# Minibinder mutations against a ComF family protein from Gudongella

Target sequence: MLFKLLFPTENFCYFCKDETPYLEGRLCRDCRDNYEPMHRGFLLRDESIERVYASVFYNSFARELVHQFKFNDKSYLYEPIGHMMYLTIIEESLTDFDLIVPVPIHWRKEAIRGYNQSQLLAEEISRRTGIPVDKKSLVKSSWTKEQNRLTKYQREENLKCSFSIRNGASMLGKRILLIDDIYTTGNTLKSCASQLKKAGAKEVTGLVFATMNG

Starting binder: MTPKEARKAARKRRRQLYRLAQQDLTPEQHQGIFMAHRELAAAIREVRAAGGDDGQDDDRDRDRDR

Modelled complex:
């Protein structure tokens, strides 16, 4: 609420800044027409996460929107991006979830950037669906003191898994919607889902804004 | 109401909810749309579980208007 009072949204596009009364999802028609909607799920060969849904194909316009969202202090872009992701939820009937979990970033990156982009998207989706967000249980970590006793092989396995669940947190029986902005190789989502499943999650489904994976 | 009539009504309602979801509404209004969609999805599953469906066309309705 207060953020919108400081940044009035009526009649201008959040991406190109053109004034127009014909906005949808905070974007003008010309900007909307540059995105290639997918609203489609695809299967992963992974024991912890079976399926990921994407809202748009990762074309040059989607790349630029994500870049501005991540690197140009344009956190307000969570609204148009989150809107397109919410339309995927409706289009694909992604209604049977107990919990939304954002992919975390390292706390140092969040301190520098001022926000976690996936958290902003998860919160926007939560506002529209009423599904609660757990933004604290899944964390991104580097080396821990416990890992310094590992063999070379064990260290290589642990480098692939840079996420963990905070002590005492439980995902027991939860159907989780895991949120990120971009899907490329899937390693981030697979690593997060592995930790969520270890913490007792019943099911993990991914939802991302953009992918090149068709 | 026959199962075919129920599926047709459900497709019409789903399209209506999607049109509403595209608009710039308040979070509370979007939650209402989401809950209506969730209830509709549950109703469709109950019809399918009852074995009265020989046409699996709910995915195909999204393609008619493209």

All structures and changes in binding described here are computational predictions rather than experimental observations.

## Step 1: Q23V and R38H

With Q23V and R38H, the binder is far less likely to bind, by the model. In the starting design, loop residue Q23 only grazes target H83, and R38 in helix 2 rests against target T95. The variant cannot be placed reliably on the target, so contacts do not explain the loss. Neither mutation is kept.

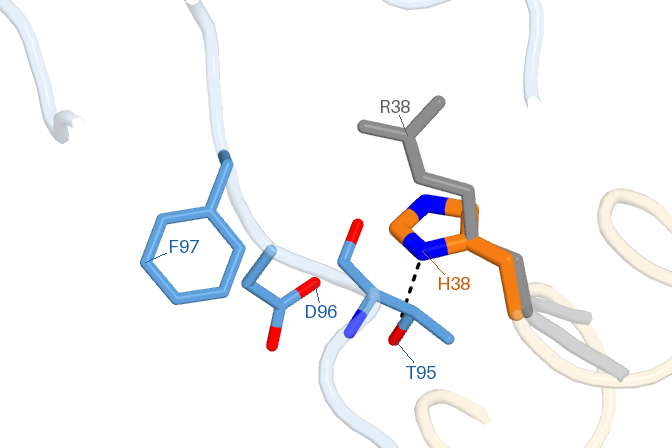
R38H near target T95, D96 and F97, with the old side chain in gray, the new one in orange and target residues in blue. Here and below, any dashes link polar atoms that lie close in one sampled model; the discussion ignores those that don't recur across predictions.

## Step 2: Q22E

Q22E, in helix 1, is predicted to strengthen binding. Like the glutamine, the glutamate touches target L87 and makes a backbone hydrogen bond to target H83, but it also brings a negative charge near target E24, which would normally be unfavorable. The benefit may arise elsewhere on the helix: binder Y18 gains packing and a hydrogen bond with target H39, and binder R14 reaches target E91. Binder Q31 loses contact with target G130. The variant becomes the best design so far.

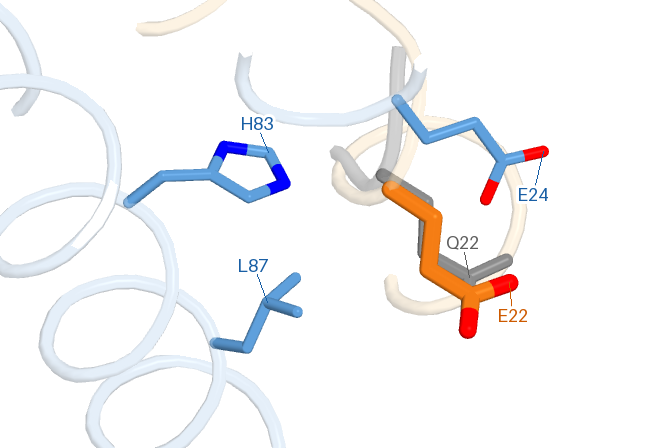
Q22E with target E24, H83 and L87.

## Step 3: R45A and R60I

R45A combined with R60I underperforms in silico and is dropped. Alanine removes the salt bridge from helix 2 to target D96, and binder A21 loses contact with target Y86. Position 60, in helix 3, has no lasting target contact with either side chain. The missing salt bridge is the likelier cause, although the mutations are not separated.

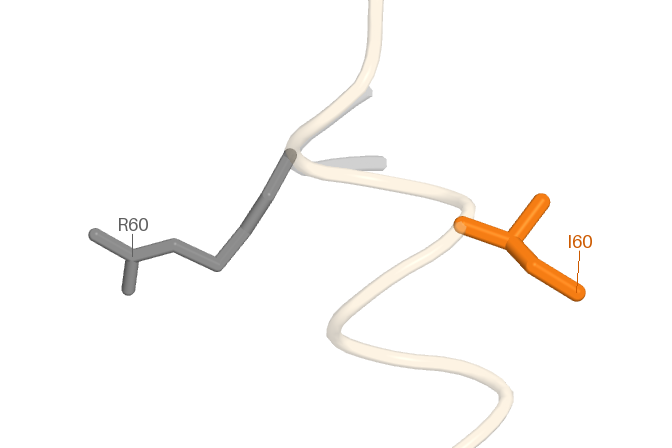
R60I, with the old binder overlaid on the new pose and no target residue near enough to draw.

## Step 4: Q31M and I33L

Together, Q31M and I33L in helix 2 are predicted to weaken binding sharply. Binder Q31 hydrogen-bonds to the backbone of target R127 and lies against target R128 and T129. Methionine lacks the amide and retains only the backbone-to-backbone bond with R128. Position 33 is marginal with either residue, while binder R14, A21 and P27 lose contacts. Losing the glutamine's polar anchor may loosen the wider interface, though I33L could contribute. Both are discarded.

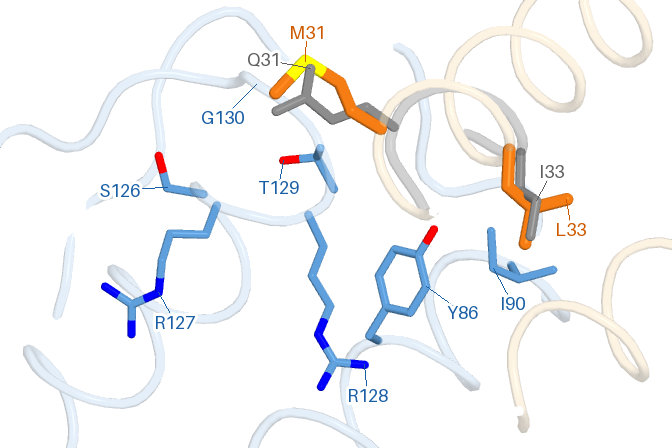
Q31M and I33L with target Y86, I90 and S126 through G130.

## Step 5: F34L

F34L alone is predicted to be very harmful and is not retained. The phenylalanine in helix 2 sits against target Y86, I89, T95, T129 and I131, a largely nonpolar patch. With leucine, the model finds no dependable bound arrangement. Since leucine is also hydrophobic, the size and flat shape of the ring probably matter.

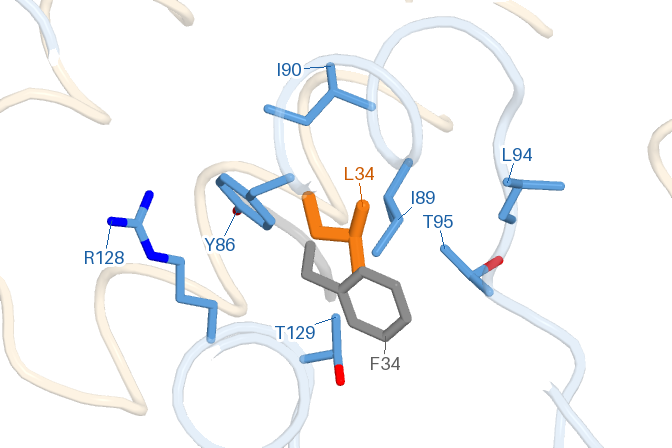
F34L among target Y86, I89, I90, L94, T95, R128 and T129.

## Step 6: Y18H and R38N

The variant carrying Y18H and R38N underperforms badly in silico. Binder Y18 spans target H39, L87, I90 and E91. The smaller histidine stays against I90 and E91 and hydrogen-bonds to the latter, but no longer reaches H39 or L87. Binder N38 still touches target T95, while binder R14 and H37 lose contacts and A21 shifts from target Y86 to I90. Reduced reach at position 18 is a plausible cause, but is not isolated. The pair is set aside.

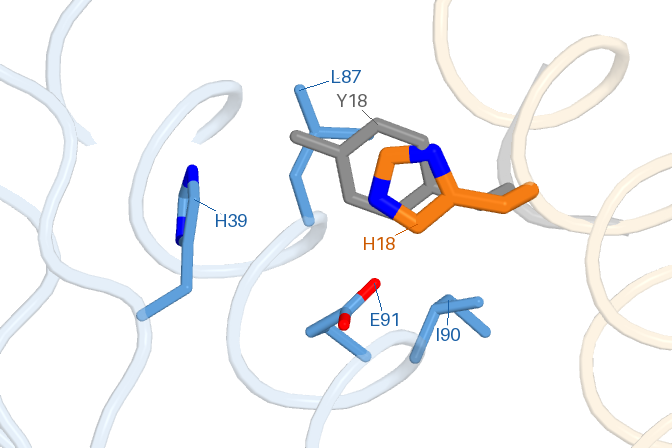
Y18H with target H39, L87, I90 and E91.

## Step 7: H37T and R38K

H37T and R38K, neighbors in helix 2, are together predicted to strengthen binding greatly. Threonine keeps the histidine's contacts with target I90, S93 and T95, but gives up its hydrogen bonds to S93 and the I90 backbone. Lysine meets target T95 as arginine did. The backbone bond to target H83 passes from binder E22 to A21. A compact residue at 37 may let the helices settle more comfortably, but the contacts do not clearly explain the gain, and neither mutation can take sole credit. Both join Q22E in the best design so far.

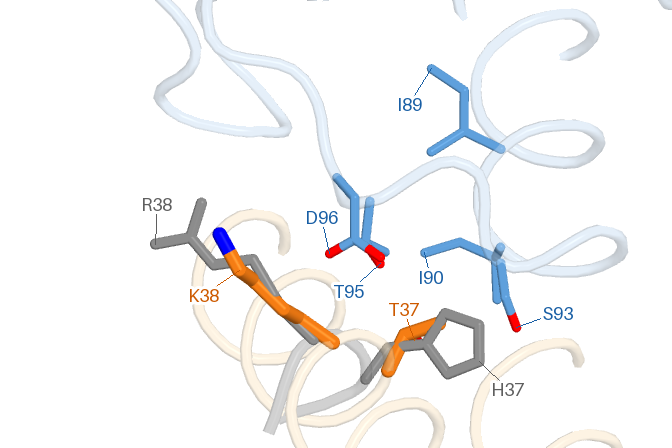
H37T and R38K with target I89, I90, S93, T95 and D96.

## Step 8: D58R

D58R is predicted to be harmless, but brings no gain and is not adopted. Neither side chain at this helix 3 position holds a contact with the target, which probably explains why reversing the charge matters so little.

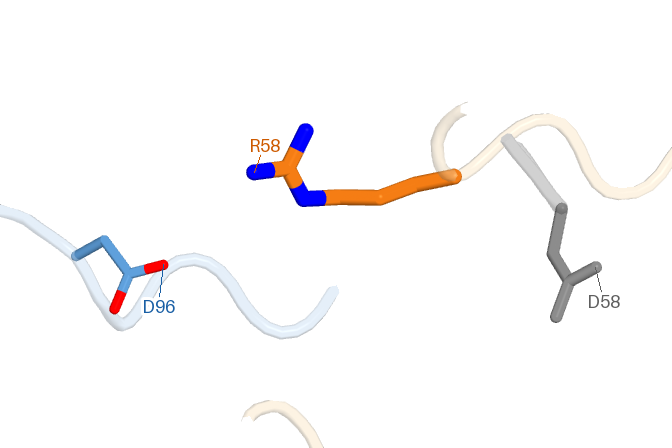
D58R with target D96.

## Step 9: P27E

Predicted binding is essentially unchanged by P27E. The proline, early in helix 2, leans on target R127; glutamate preserves that contact and adds a salt bridge. Meanwhile, binder R14 loses contact with target E91. The changes may offset each other, or the new charge pair may be worth little in competition with water. Proline stays.

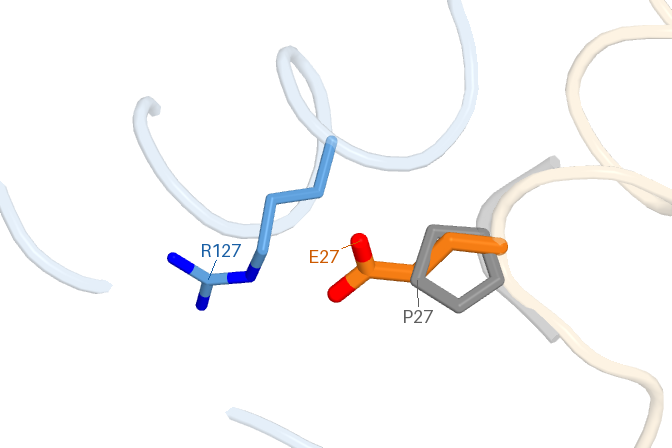
P27E beside target R127.

## Step 10: Y18R and Q23T

Y18R with Q23T is less likely to bind, by the model, and is not carried forward. Arginine touches target L87 and forms a salt bridge with target E91, but loses the tyrosine's interactions with target H39. Binder T23, like Q23, only brushes target H83. Binder F34 gains contact with target I90, whereas R14 loses target E91 and H30 loses its hydrogen bond to target R128. Charge pairing may be a poor substitute for the tyrosine, though Q23T could share the blame.

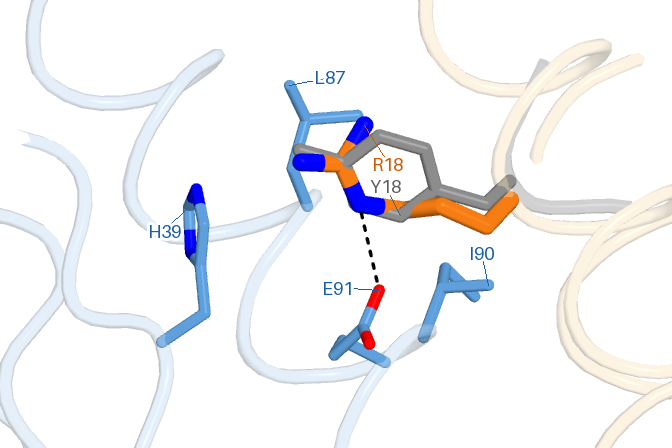
Y18R with target H39, L87, I90 and E91.

## Step 11: K38S

K38S performs about as well in silico as the best design so far, which keeps its lysine. Serine maintains the contact with target T95, suggesting that position 38 needs neither length nor positive charge in this background.

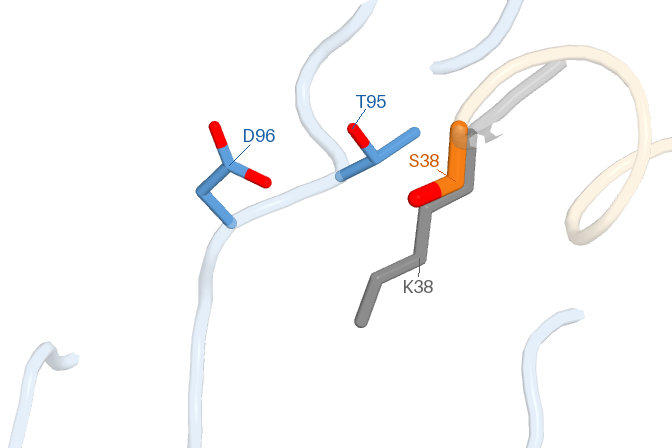
K38S near target T95 and D96.

## Step 12: Y18I and E22P

Y18I and E22P, both in helix 1, are predicted to weaken binding severely. Isoleucine touches only target I90, abandoning H39, L87 and E91, and proline loses the glutamate's contact with target L87. Binder R14, A21 and H30 also lose interactions, although binder R66 gains a salt bridge with target E92. Both the missing aromatic ring and proline's tendency to distort helices could contribute. Neither mutation is kept.

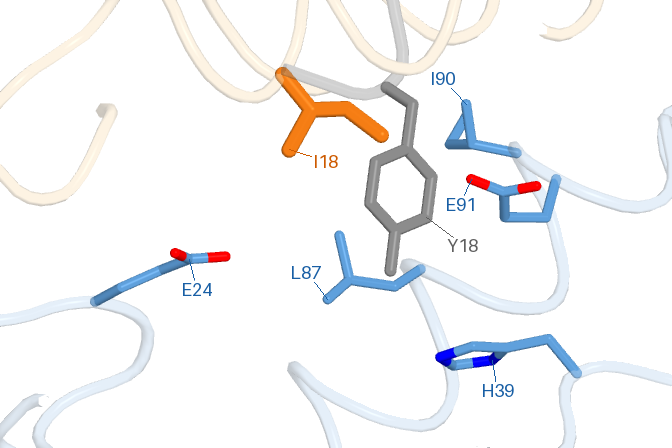
Y18I with target E24, H39, L87, I90 and E91.

## Step 13: D24N and F34M

The combination of D24N and F34M is predicted to be harmful. Binder D24, in the loop between helices 1 and 2, touches target E24 and G25, hydrogen-bonds to the G25 backbone and forms a salt bridge with target R26. Neutral asparagine merely skims R26. Methionine preserves the phenylalanine's contacts with target I89, T95, T129 and I131. The contacts point toward the lost charge, although methionine may also fill the patch less well. Both are dropped.

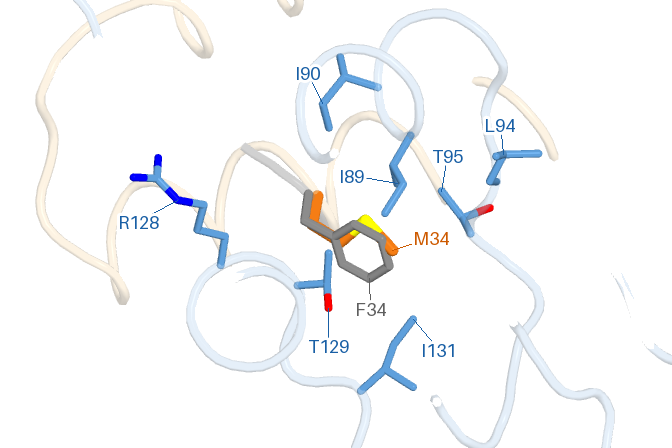
F34M among target I89, I90, L94, T95, R128, T129 and I131.

## Step 14: Q31N and F34V

With Q31N and F34V, the design is much less likely to bind, by the model. Asparagine is a methylene shorter than glutamine; it loses the hydrogen bonds to target R127 and R128 and makes only glancing contact there. Valine reaches target T95 and T129 but not I89 or I131. Binder H30 also loses its bond to target R128. Both new side chains appear too short, though their effects cannot be separated, and neither is retained.

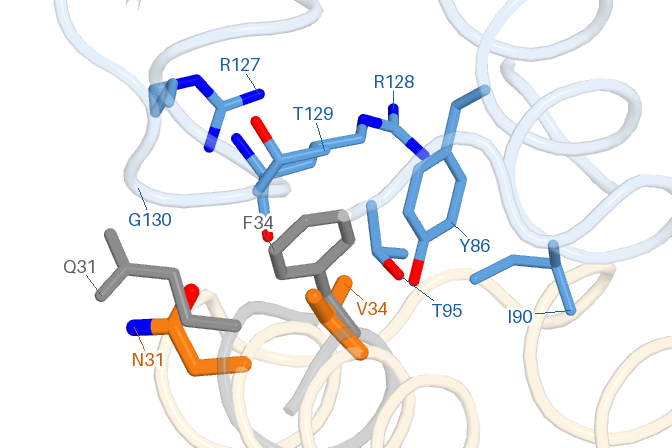
F34V and Q31N with target Y86, I90, T95 and R127 through G130.

## Step 15: H30F

H30F, in helix 2, underperforms by a wide margin in silico. The histidine lies against target Y86 and R128 and hydrogen-bonds to both. Phenylalanine keeps the packing and the backbone bond to Y86, and extends to target H83, but cannot make the side-chain bonds. The backbone bond to H83 shifts from binder A21 to E22, and binder R64 pairs with target E91. The larger, nonpolar ring may crowd a site suited to polar groups. Histidine stays.

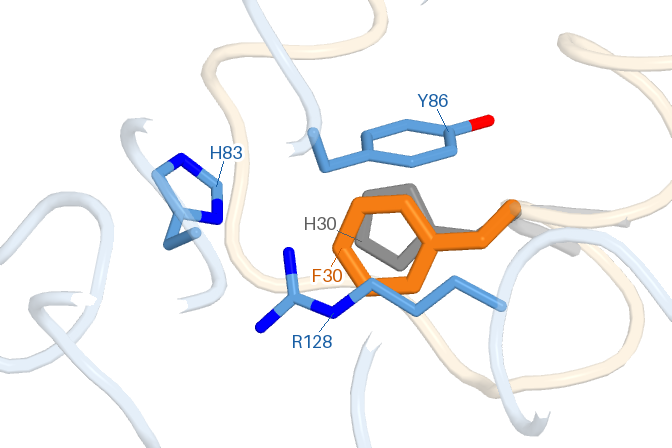
H30F with target H83, Y86 and R128.

## Step 16: H30N

H30N is predicted to be neutral and is not adopted. Asparagine keeps the packing against target Y86 and R128 and the backbone bond to Y86, yet also lacks the histidine's other hydrogen bonds. Elsewhere, binder E22 is no longer close to target E24, and binder Q31 stops resting on target R128. The histidine's extra bonds thus seem dispensable, making bulk or lack of polarity the better explanation for step 15.

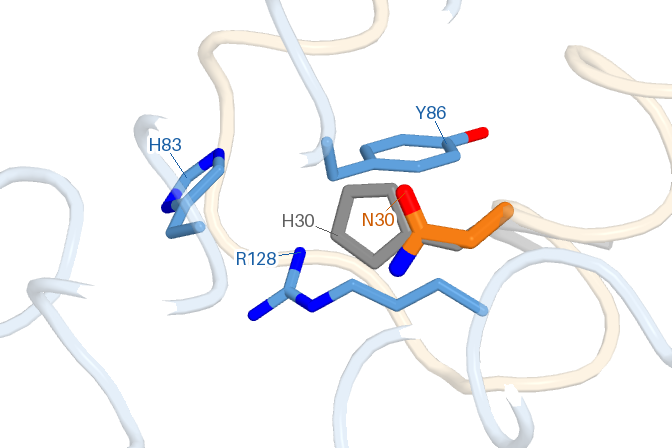
H30N with target H83, Y86 and R128.

## Step 17: L17P

L17P is predicted to weaken binding drastically and is discarded. The leucine only grazes target I90, yet the variant has no reliable placement on the target. Proline probably disrupts helix 1, immediately beside binder Y18.

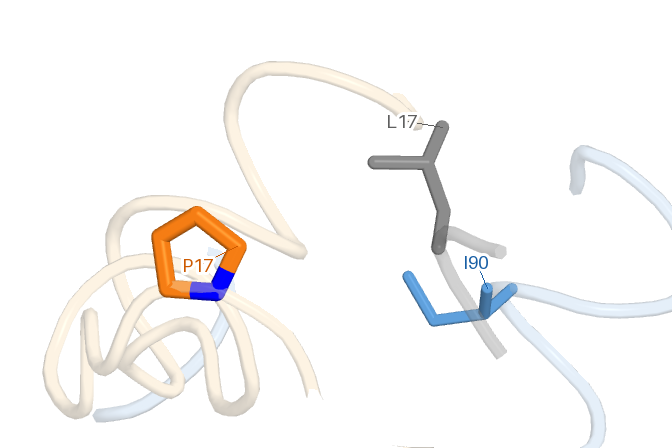
L17P near target I90, with the variant overlaid on the earlier design's pose.

## Final design and what the target favors

The best design overall comes from step 7 and carries Q22E, H37T and R38K. It has a confidently modelled interface and far outperforms the starting binder in silico.

Final binder: MTPKEARKAARKRRRQLYRLAEQDLTPEQHQGIFMATKELAAAIREVRAAGGDDGQDDDRDRDRDR

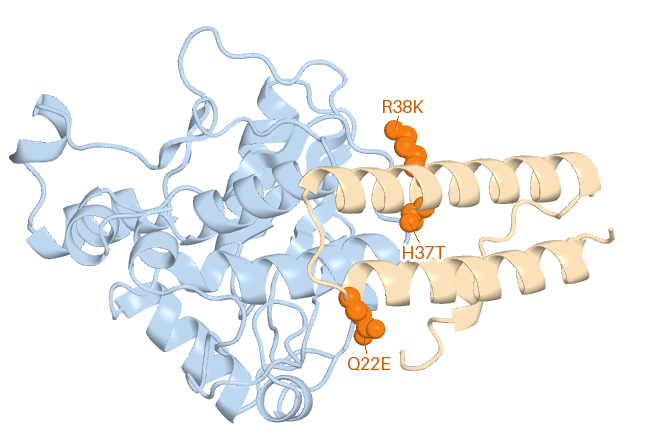
The final complex, with the target in pale blue, the binder in pale orange and side chains that differ from the start as orange spheres.

The predictions favor phenylalanine at binder position 34, against target I89, T95, T129 and I131, and a compact polar residue, histidine or asparagine, at 30, beside target Y86 and R128. They also favor glutamate at 22 and threonine at 37, the latter tested only alongside R38K.

Evidence from paired mutations supports keeping binder Y18 to span target H39, L87 and E91, and binder Q31 to reach the backbone of target R127. On the same terms, the model prefers a negative charge at binder 24 for target R26 and a positive one at binder 45 for target D96. There is more freedom at binder 27 (proline or glutamate), 38 (lysine or serine) and 58 (aspartate or arginine).

The predictions argue against proline within helix 1, a bulky nonpolar ring at 30 and smaller aliphatic residues at 34. Adding a salt bridge or hydrogen bond does not by itself ensure better predicted binding; side-chain size and shape appear to matter at least as much.